Side-chain changes in a minibinder for a helix-turn-helix protein

The target is a helix-turn-helix domain protein from Xanthomonadales.

Target sequence, possibly a single domain: MSALSIRIRKARLSARLSQAELARRVGVKRSAVTQWEHPFGTTPNMHHLLQIAVEAGVSAEWLATARGAMRPDAGDATGAERGEHAHDEAESDLLMRFRRLPAQKRRIALRILDALAG

Starting minibinder sequence: PSEIEKKVEELFSLFKELVEGDEEAEELLEEYMEEYERYGKPSPEDLPEFFMERFYDVIMALN

Here is the predicted structure of the unmutated complex.
Amino acid sequence: MSALSIRIRKARLSARLSQAELARRVGVKRSAVTQWEHPFGTTPNMHHLLQIAVEAGVSAEWLATARGAMRPDAGDATGAERGEHAHDEAESDLLMRFRRLPAQKRRIALRILDALAG
Amino acid sequence: PSEIEKKVEELFSLFKELVEGDEEAEELLEEYMEEYERYGKPSPEDLPEFFMERFYDVIMALN
Repeated sequence: MSALSIRIRKARLSARLSQAELARRVGVKRSAVTQWEHPFGTTPNMHHLLQIAVEAGVSAEWLATARGAMRPDAGDATGAERGEHAHDEAESDLLMRFRRLPAQKRRIALRILDALAG
Repeated sequence: PSEIEKKVEELFSLFKELVEGDEEAEELLEEYMEEYERYGKPSPEDLPEFFMERFYDVIMALN
């Protein structure tokens, strides 16, 4: 089955949360979230696991066990339309942060995107 | 090194430039580099998603 660290990352990203944002909502340091998402990192306790599920809007059962649907709303995954909405919001957040970067860092970020496209 | 490994090295080099001067983002990148090296490298078809997800996290971590 997929590792808990992978499910935590999926849950967080599906909710369009940065590691820092999830950390603030759960009441831990960002480094704790990084460790939870690391294959050899620490495992969240049950209290934090439940908080992650709440903050990411995913099923606690799926998060803890990989069983059941990821989200409580268990309709057919129409995939593209739902994923399209999530991607649009994540892209908007990314654009906001990108625009606040110093010009030098913005140019580097564009080079990374070029390298990924190509 | 293979073309893929050269591409990965290029990407991590660019990430290093991006995070330079931001201690928290530098720490985050070090964790991602360790993840790549030690856990089992993503397959070539999974690499764009691997890096795109972590690019998002790095951008959001920068002050």

Every structure and every effect on binding described here comes from a computer model's assessment of the interface, and none is measured.

Problem. The starting design is our reference until a candidate improves on it. What happens when the binder takes L28Y and F55R?

Solution. Predicted affinity is far lower. In the reference, binder L28 rests on target T34, and binder F55, in helix 3, sits against target A109, I112 and L113. The candidate cannot be placed reliably. A charge on that nonpolar patch is a likely cause, though the bulkier tyrosine may contribute.

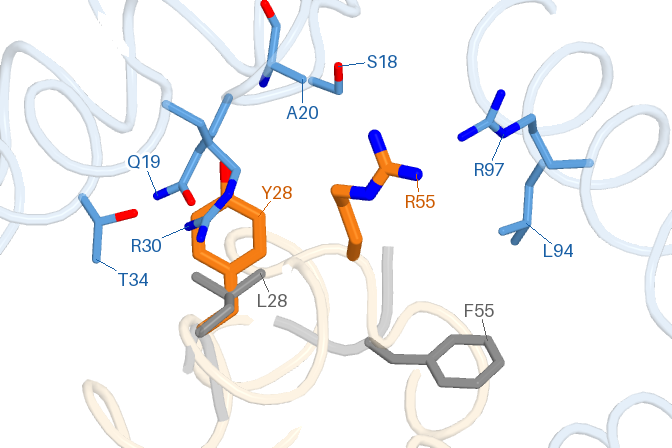
F55R and L28Y on the reference pose, with old side chains gray, new ones orange, and target residues including R30, T34 and L94 blue. Each close-up shows one of several predicted models, with close polar atoms joined by dashes; the text counts only contacts that most of the models share.

Problem. What does L62E do near the binder's C-terminus?

Solution. It is predicted to destabilize the complex severely. Binder L62 touches target L101 while its backbone hydrogen-bonds to target R97. With glutamate, no dependable pose emerges, perhaps because a carboxylate is a poor neighbour for leucine.

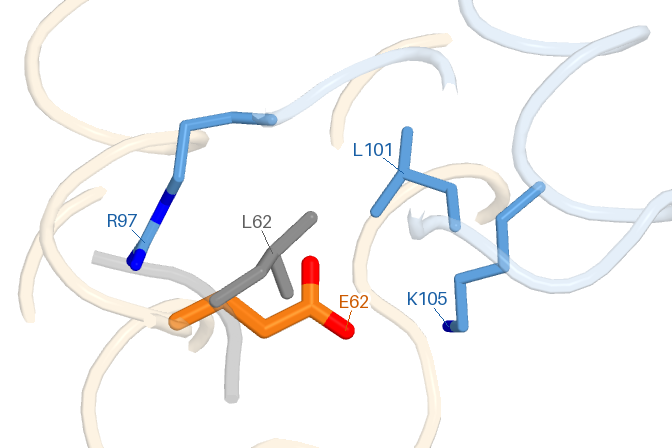
L62E on the reference pose, with target R97, L101 and K105.

Problem. How do R54H and Y56F, both in helix 3, fare?

Solution. They bring a predicted loss. Binder R54 lies near the like charge of target R9, while binder Y56 contacts target L94 and hydrogen-bonds to the backbone of target R16. Removing the tyrosine hydroxyl may outweigh any relief from repulsion, but the new placement is too uncertain to tell.

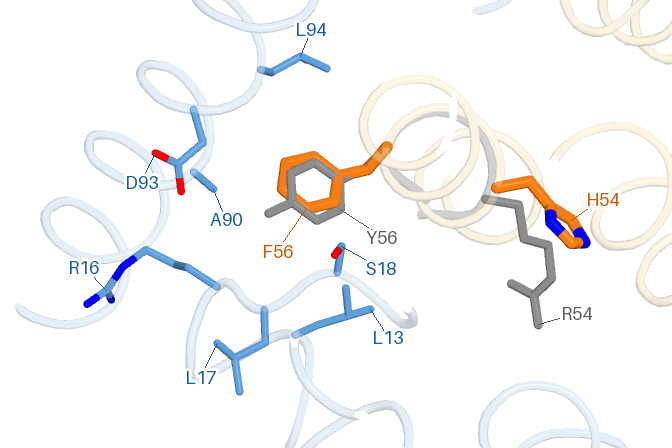
Y56F and R54H on the reference pose, with target R16, D93 and L94.

Problem. Suppose helix 1 takes K7L and E9K. What follows?

Solution. A large predicted loss follows, and the pose becomes uncertain. Binder K7 lies against target A115 and donates a hydrogen bond to its backbone, which a leucine side chain cannot do. Binder E9 has no regular target partner, although reversing its charge could also matter.

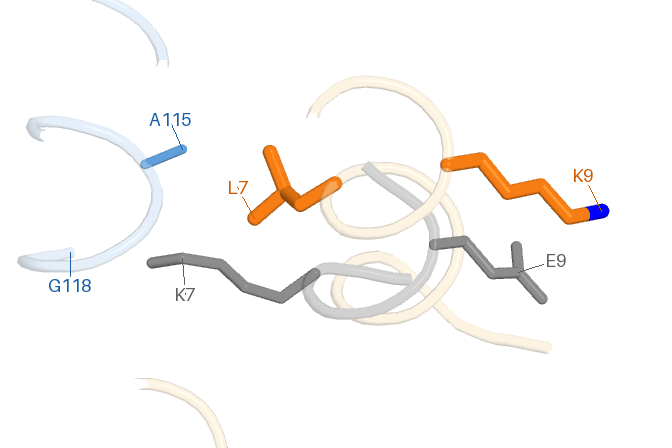
K7L and E9K, with target A115 and G118.

Problem. What about L18E in helix 1 with I59F in helix 3?

Solution. Predicted affinity falls steeply. Binder L18 nestles against target K105 and I112, and binder I59 meets target L94. Burying a charge or crowding in a rigid ring could each be responsible, and the candidate gives no trustworthy pose to inspect.

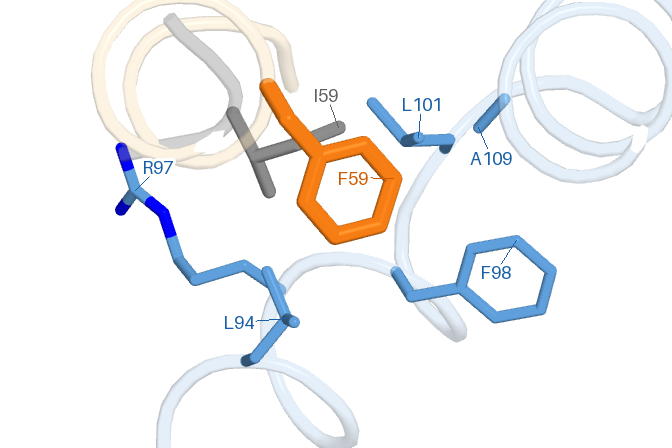
I59F on the reference pose, with target L94, F98 and L101.

Problem. How does K7R compare with the reference?

Solution. Predicted affinity is essentially unchanged, so the reference stands. Arginine loses the lysine's close fit against target A115 but still hydrogen-bonds to its backbone. Either long, positively charged donor seems to serve.

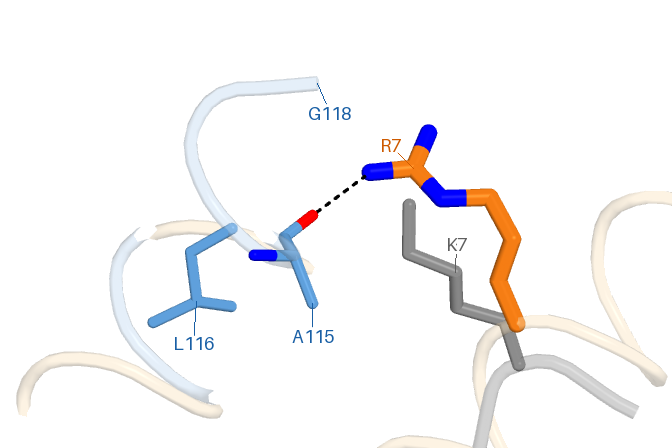
K7R, with target A115, L116 and G118.

Problem. What comes of G40P, in the loop after helix 2, together with I59M?

Solution. The pair is predicted to stabilize the complex, and this candidate becomes the reference. Where isoleucine reaches only target L94, binder M59 also reaches target R97, F98 and L101, suggesting that a longer, flexible chain fills this largely nonpolar site better. Binder Y56 gains a hydrogen bond to target D93, while binder E35 loosens from target P39. Neither glycine nor proline makes a lasting target contact here, but proline may stiffen the loop, so credit cannot be assigned to one change.

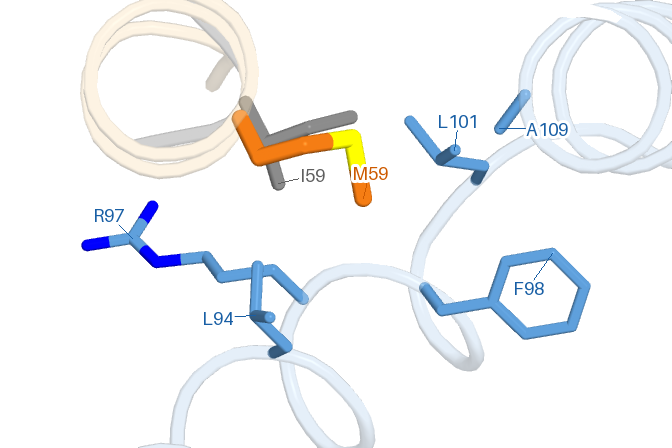
I59M, with target L94, R97, F98 and L101.

Problem. One position along helix 3, what does M60Y do?

Solution. Predicted affinity is lower. Binder M60 lies across target D93, L94 and R97, whereas tyrosine keeps only the contact and backbone hydrogen bond with R97. The bond from binder Y56 to target D93 also disappears. The ring probably follows this surface less well than methionine does.

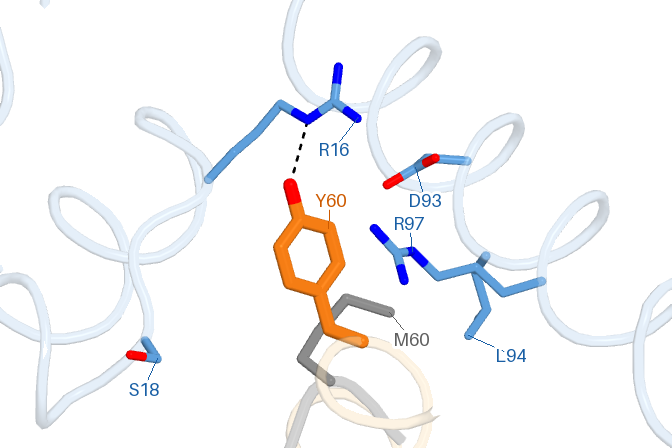
M60Y, with target D93, L94 and R97.

Problem. And if M60A is combined with Y32Q in helix 2?

Solution. The result is a predicted loss. Alanine only grazes target R97, and glutamine gives up the packing and hydrogen bond between binder Y32 and target R9. Both shorter side chains appear to leave target surface uncovered, and either could account for the result.

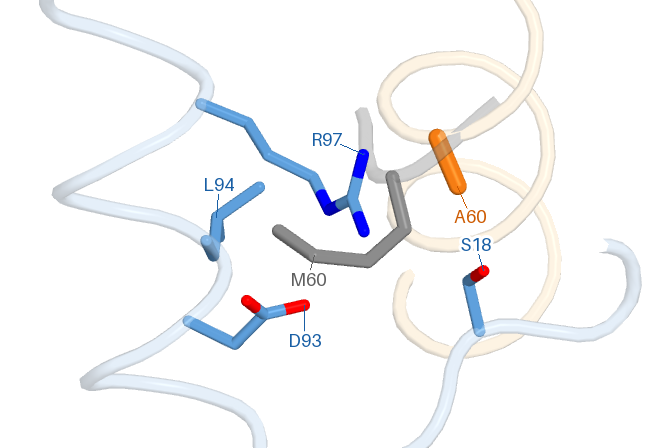
M60A, with target D93, L94 and R97.

Problem. How does the complex respond to F15K and L18I in helix 1?

Solution. It is predicted to be much less stable, with no well-defined arrangement. Binder F15 and L18 both press on target I112. Lysine would bring charge to that hydrophobic contact, and isoleucine, branched close to the backbone, may fit differently from leucine.

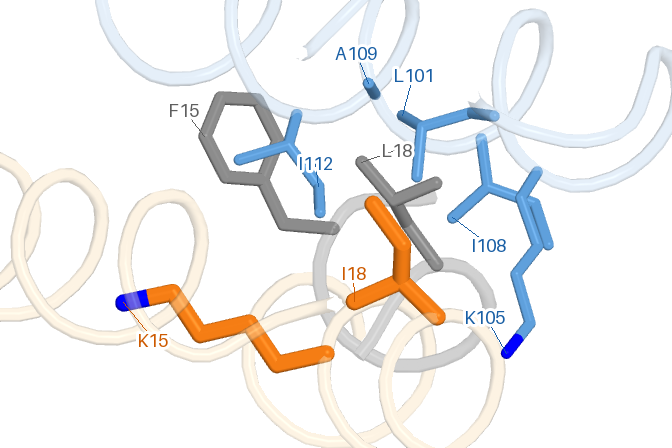
L18I and F15K, with target K105, I108 and I112.

Problem. E20K and E27Q replace acids in the first loop and helix 2. What is the effect?

Solution. Predicted affinity stays about level, and neither change is kept. Binder position 20 bonds to target K105 through its backbone, which lysine preserves. Binder Q27 merely brushes target R30 where glutamate forms a salt bridge, suggesting that this bridge contributes little.

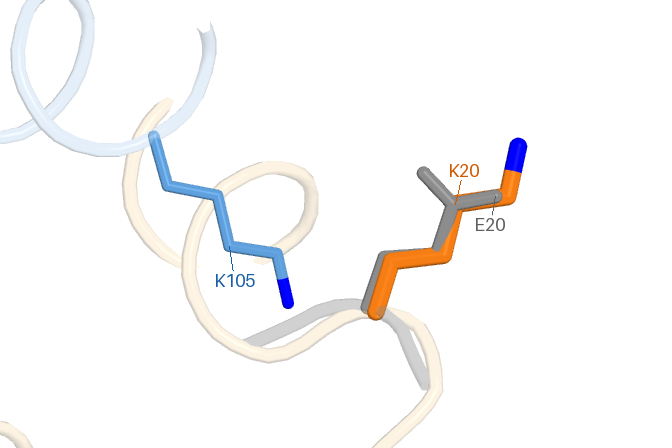
E20K, with target K105.

Problem. What should we expect from L14Q with R54E?

Solution. The predicted loss is large, and the binder finds no convincing placement. Binder L14, in helix 1, lies against target I108, R111 and I112, a mostly nonpolar contact likely to disfavor an amide. An acid at binder position 54 might attract target R9, but any such benefit fails to rescue the pair.

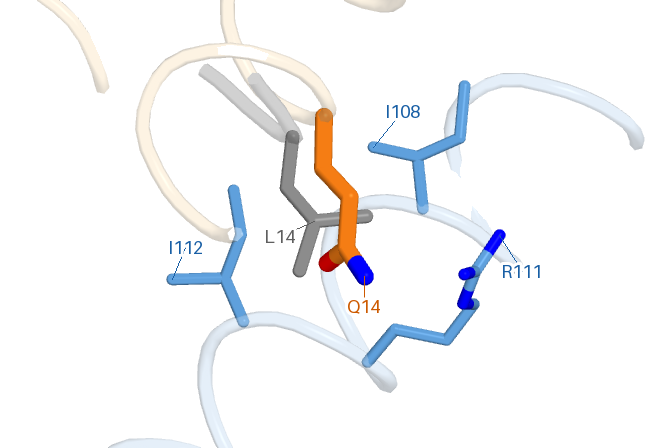
L14Q on the reference pose, with target I108, R111 and I112.

Problem. What happens with E35L in helix 2?

Solution. Predicted affinity is far higher, making this the new reference. Binder E35 only skims target H38 and P39. Leucine settles against target Q35 and H38, and its backbone hydrogen-bonds to H38. Nearby, binder E31 gains hydrogen bonds to target S31 and Q35, and binder Y32 meets target T34. Even polar residues offer carbon surfaces, and leucine plausibly covers them without the cost of stripping water from a charge. The bond from binder Y56 to target D93 is lost, so it appears dispensable.

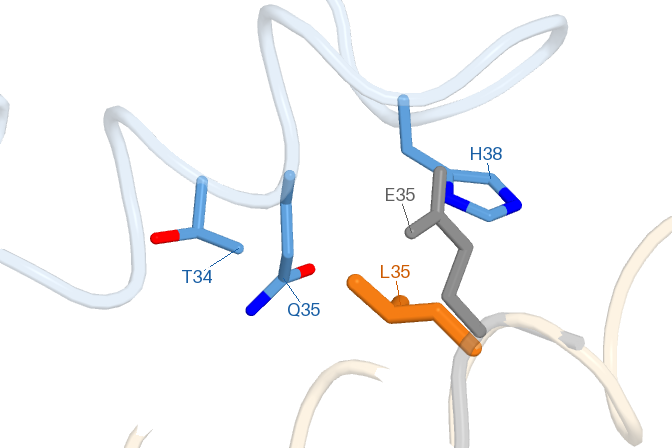
E35L, with the earlier binder laid onto the new pose beside target T34, Q35 and H38.

Problem. Where do E17D and R54F take us?

Solution. They lead to a large predicted loss. Binder position 17, in helix 1, still touches target I108, while position 54 loses only glancing contacts with target E37, H38 and P39. These local differences explain little. Binder E31 also loses its hold on target S31, T34 and Q35, so the cost may be indirect.

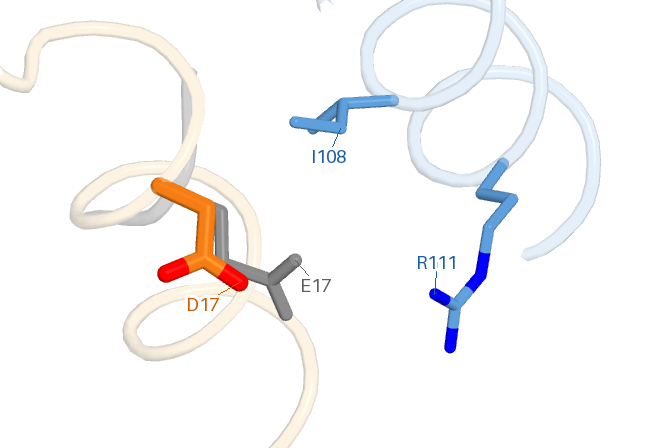
E17D, with target I108 and R111.

Problem. How about E31D in helix 2 with P48N in helix 3?

Solution. There is a predicted gain, and both changes enter the reference. Binder D31 keeps the salt bridge to target R30 but sheds the contacts with target S31, T34 and Q35, while binder L35 now reaches T34. Proline hardly meets target L116, whereas binder N48 rests on it and hydrogen-bonds to its backbone. The new amide bond may help, as may the shorter acid; their effects are not separated.

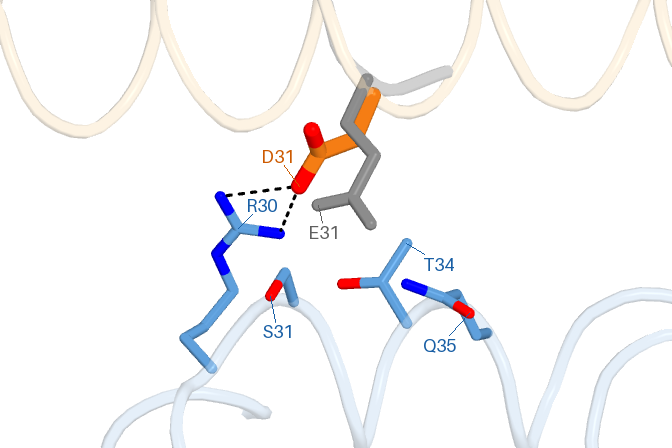
E31D, with target R30, S31, T34 and Q35.

Problem. What do Y39W, in the loop after helix 2, and F51L, in helix 3, produce?

Solution. They are predicted to destabilize the complex greatly. Binder Y39 lies along target H38, F40 and G41, but tryptophan holds no consistent contact, possibly because it is too bulky. Binder L51 still meets target L116, as phenylalanine does. Binder L28 and L35 both lose target T34, suggesting that helix 2 loosens.

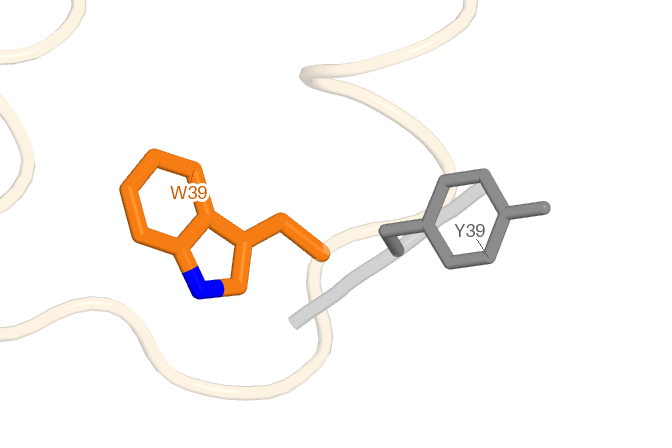
Y39W, with the earlier binder laid onto the new pose and no target residue drawn.

Problem. What is the effect of D57M in helix 3?

Solution. Predicted affinity drops sharply. Binder D57 forms salt bridges with target R9 and R12, despite the nearby negative charge of target E37. Methionine simply leans on R9, and binder L28 and Y32 lose target T34. The charge pairing seems worth much more than the packing that replaces it.

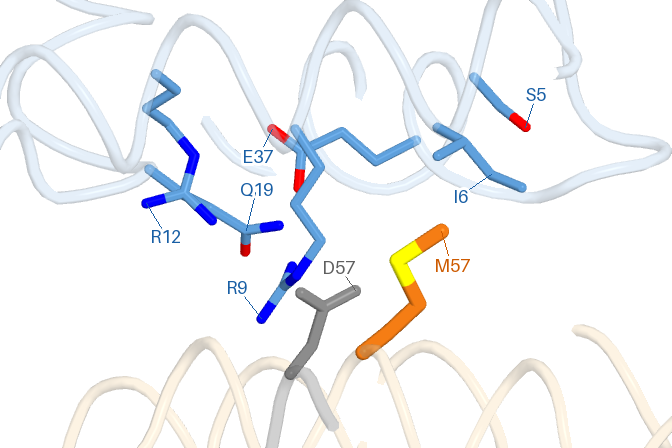
D57M, with target R9, R12 and E37.

Problem. How does K7L fare alongside N63Q at the binder's C-terminus?

Solution. The candidate shows a heavy predicted loss. Leucine forfeits the hydrogen bond to the backbone of target A115, the binder shifts, and its L28 trades target R30 and T34 for R9. Binder position 63 has no stable target partner in either form. Both candidates containing K7L suffer while K7R is tolerated, which points to a need for a donor, although K7L is never tested alone.

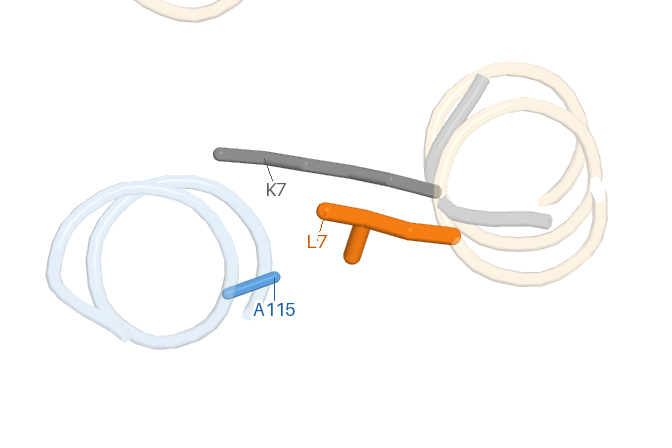
K7L, with target A115.

Problem. What does M59D do in helix 3?

Solution. Predicted affinity is far lower, and no reliable pose remains. Binder M59 sits among target L94, R97, F98 and L101. Aspartate is probably too short and too costly to bury there, even with an arginine close by.

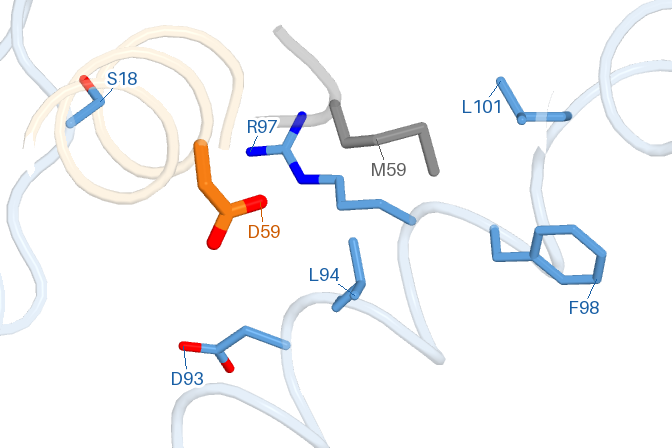
M59D on the reference pose, with target L94, R97, F98 and L101.

The best design overall carries E31D, E35L, G40P, P48N and I59M, and its predicted affinity is far higher than that of the starting design.

Final sequence: PSEIEKKVEELFSLFKELVEGDEEAEELLEDYMELYERYPKPSPEDLNEFFMERFYDVMMALN

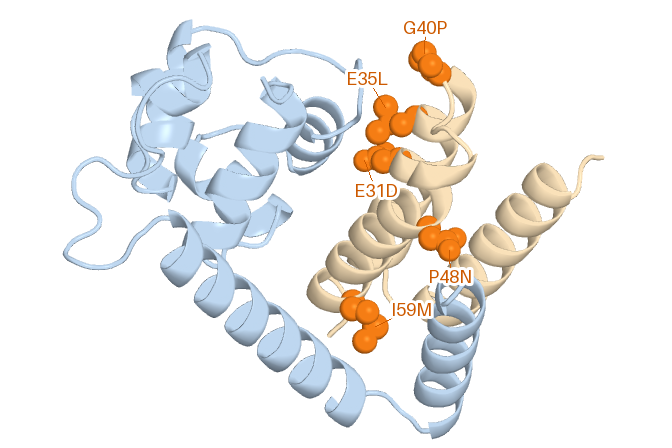
The whole final complex, with the target pale blue, the binder pale orange, and side chains that differ from the start shown as orange spheres.

What, then, does this target want? The predictions favor hydrophobic cover for its C-terminal helices. Binder L14, F15, L18 and F55 gather around target I112, while binder L11, F51 and M52 meet target L116. Near target L94 and R97, flexible methionines at binder positions 59 and 60 do best among the residues tried.

Along target T34 to G41, the predictions favor leucine over glutamate at binder position 35, the clearest gain from a single change, with binder L28, Y32, Y39 and P40 extending the contact. Polar side chains appear useful where they have a definite partner: aspartate at binder position 57 for target R9 and R12, an acid at 31 for target R30, and donors at 7 and 48 for the backbone of target A115 and L116.

The predictions argue against putting charged or polar groups into the hydrophobic contacts at binder positions 14, 15, 18, 55, 59 and 62, against bulkier rings at 39 and 60, and against giving up the acid at 57 or the donor at 7. These warnings are firmest at 57, 59, 60 and 62, where the unfavorable changes are tested alone.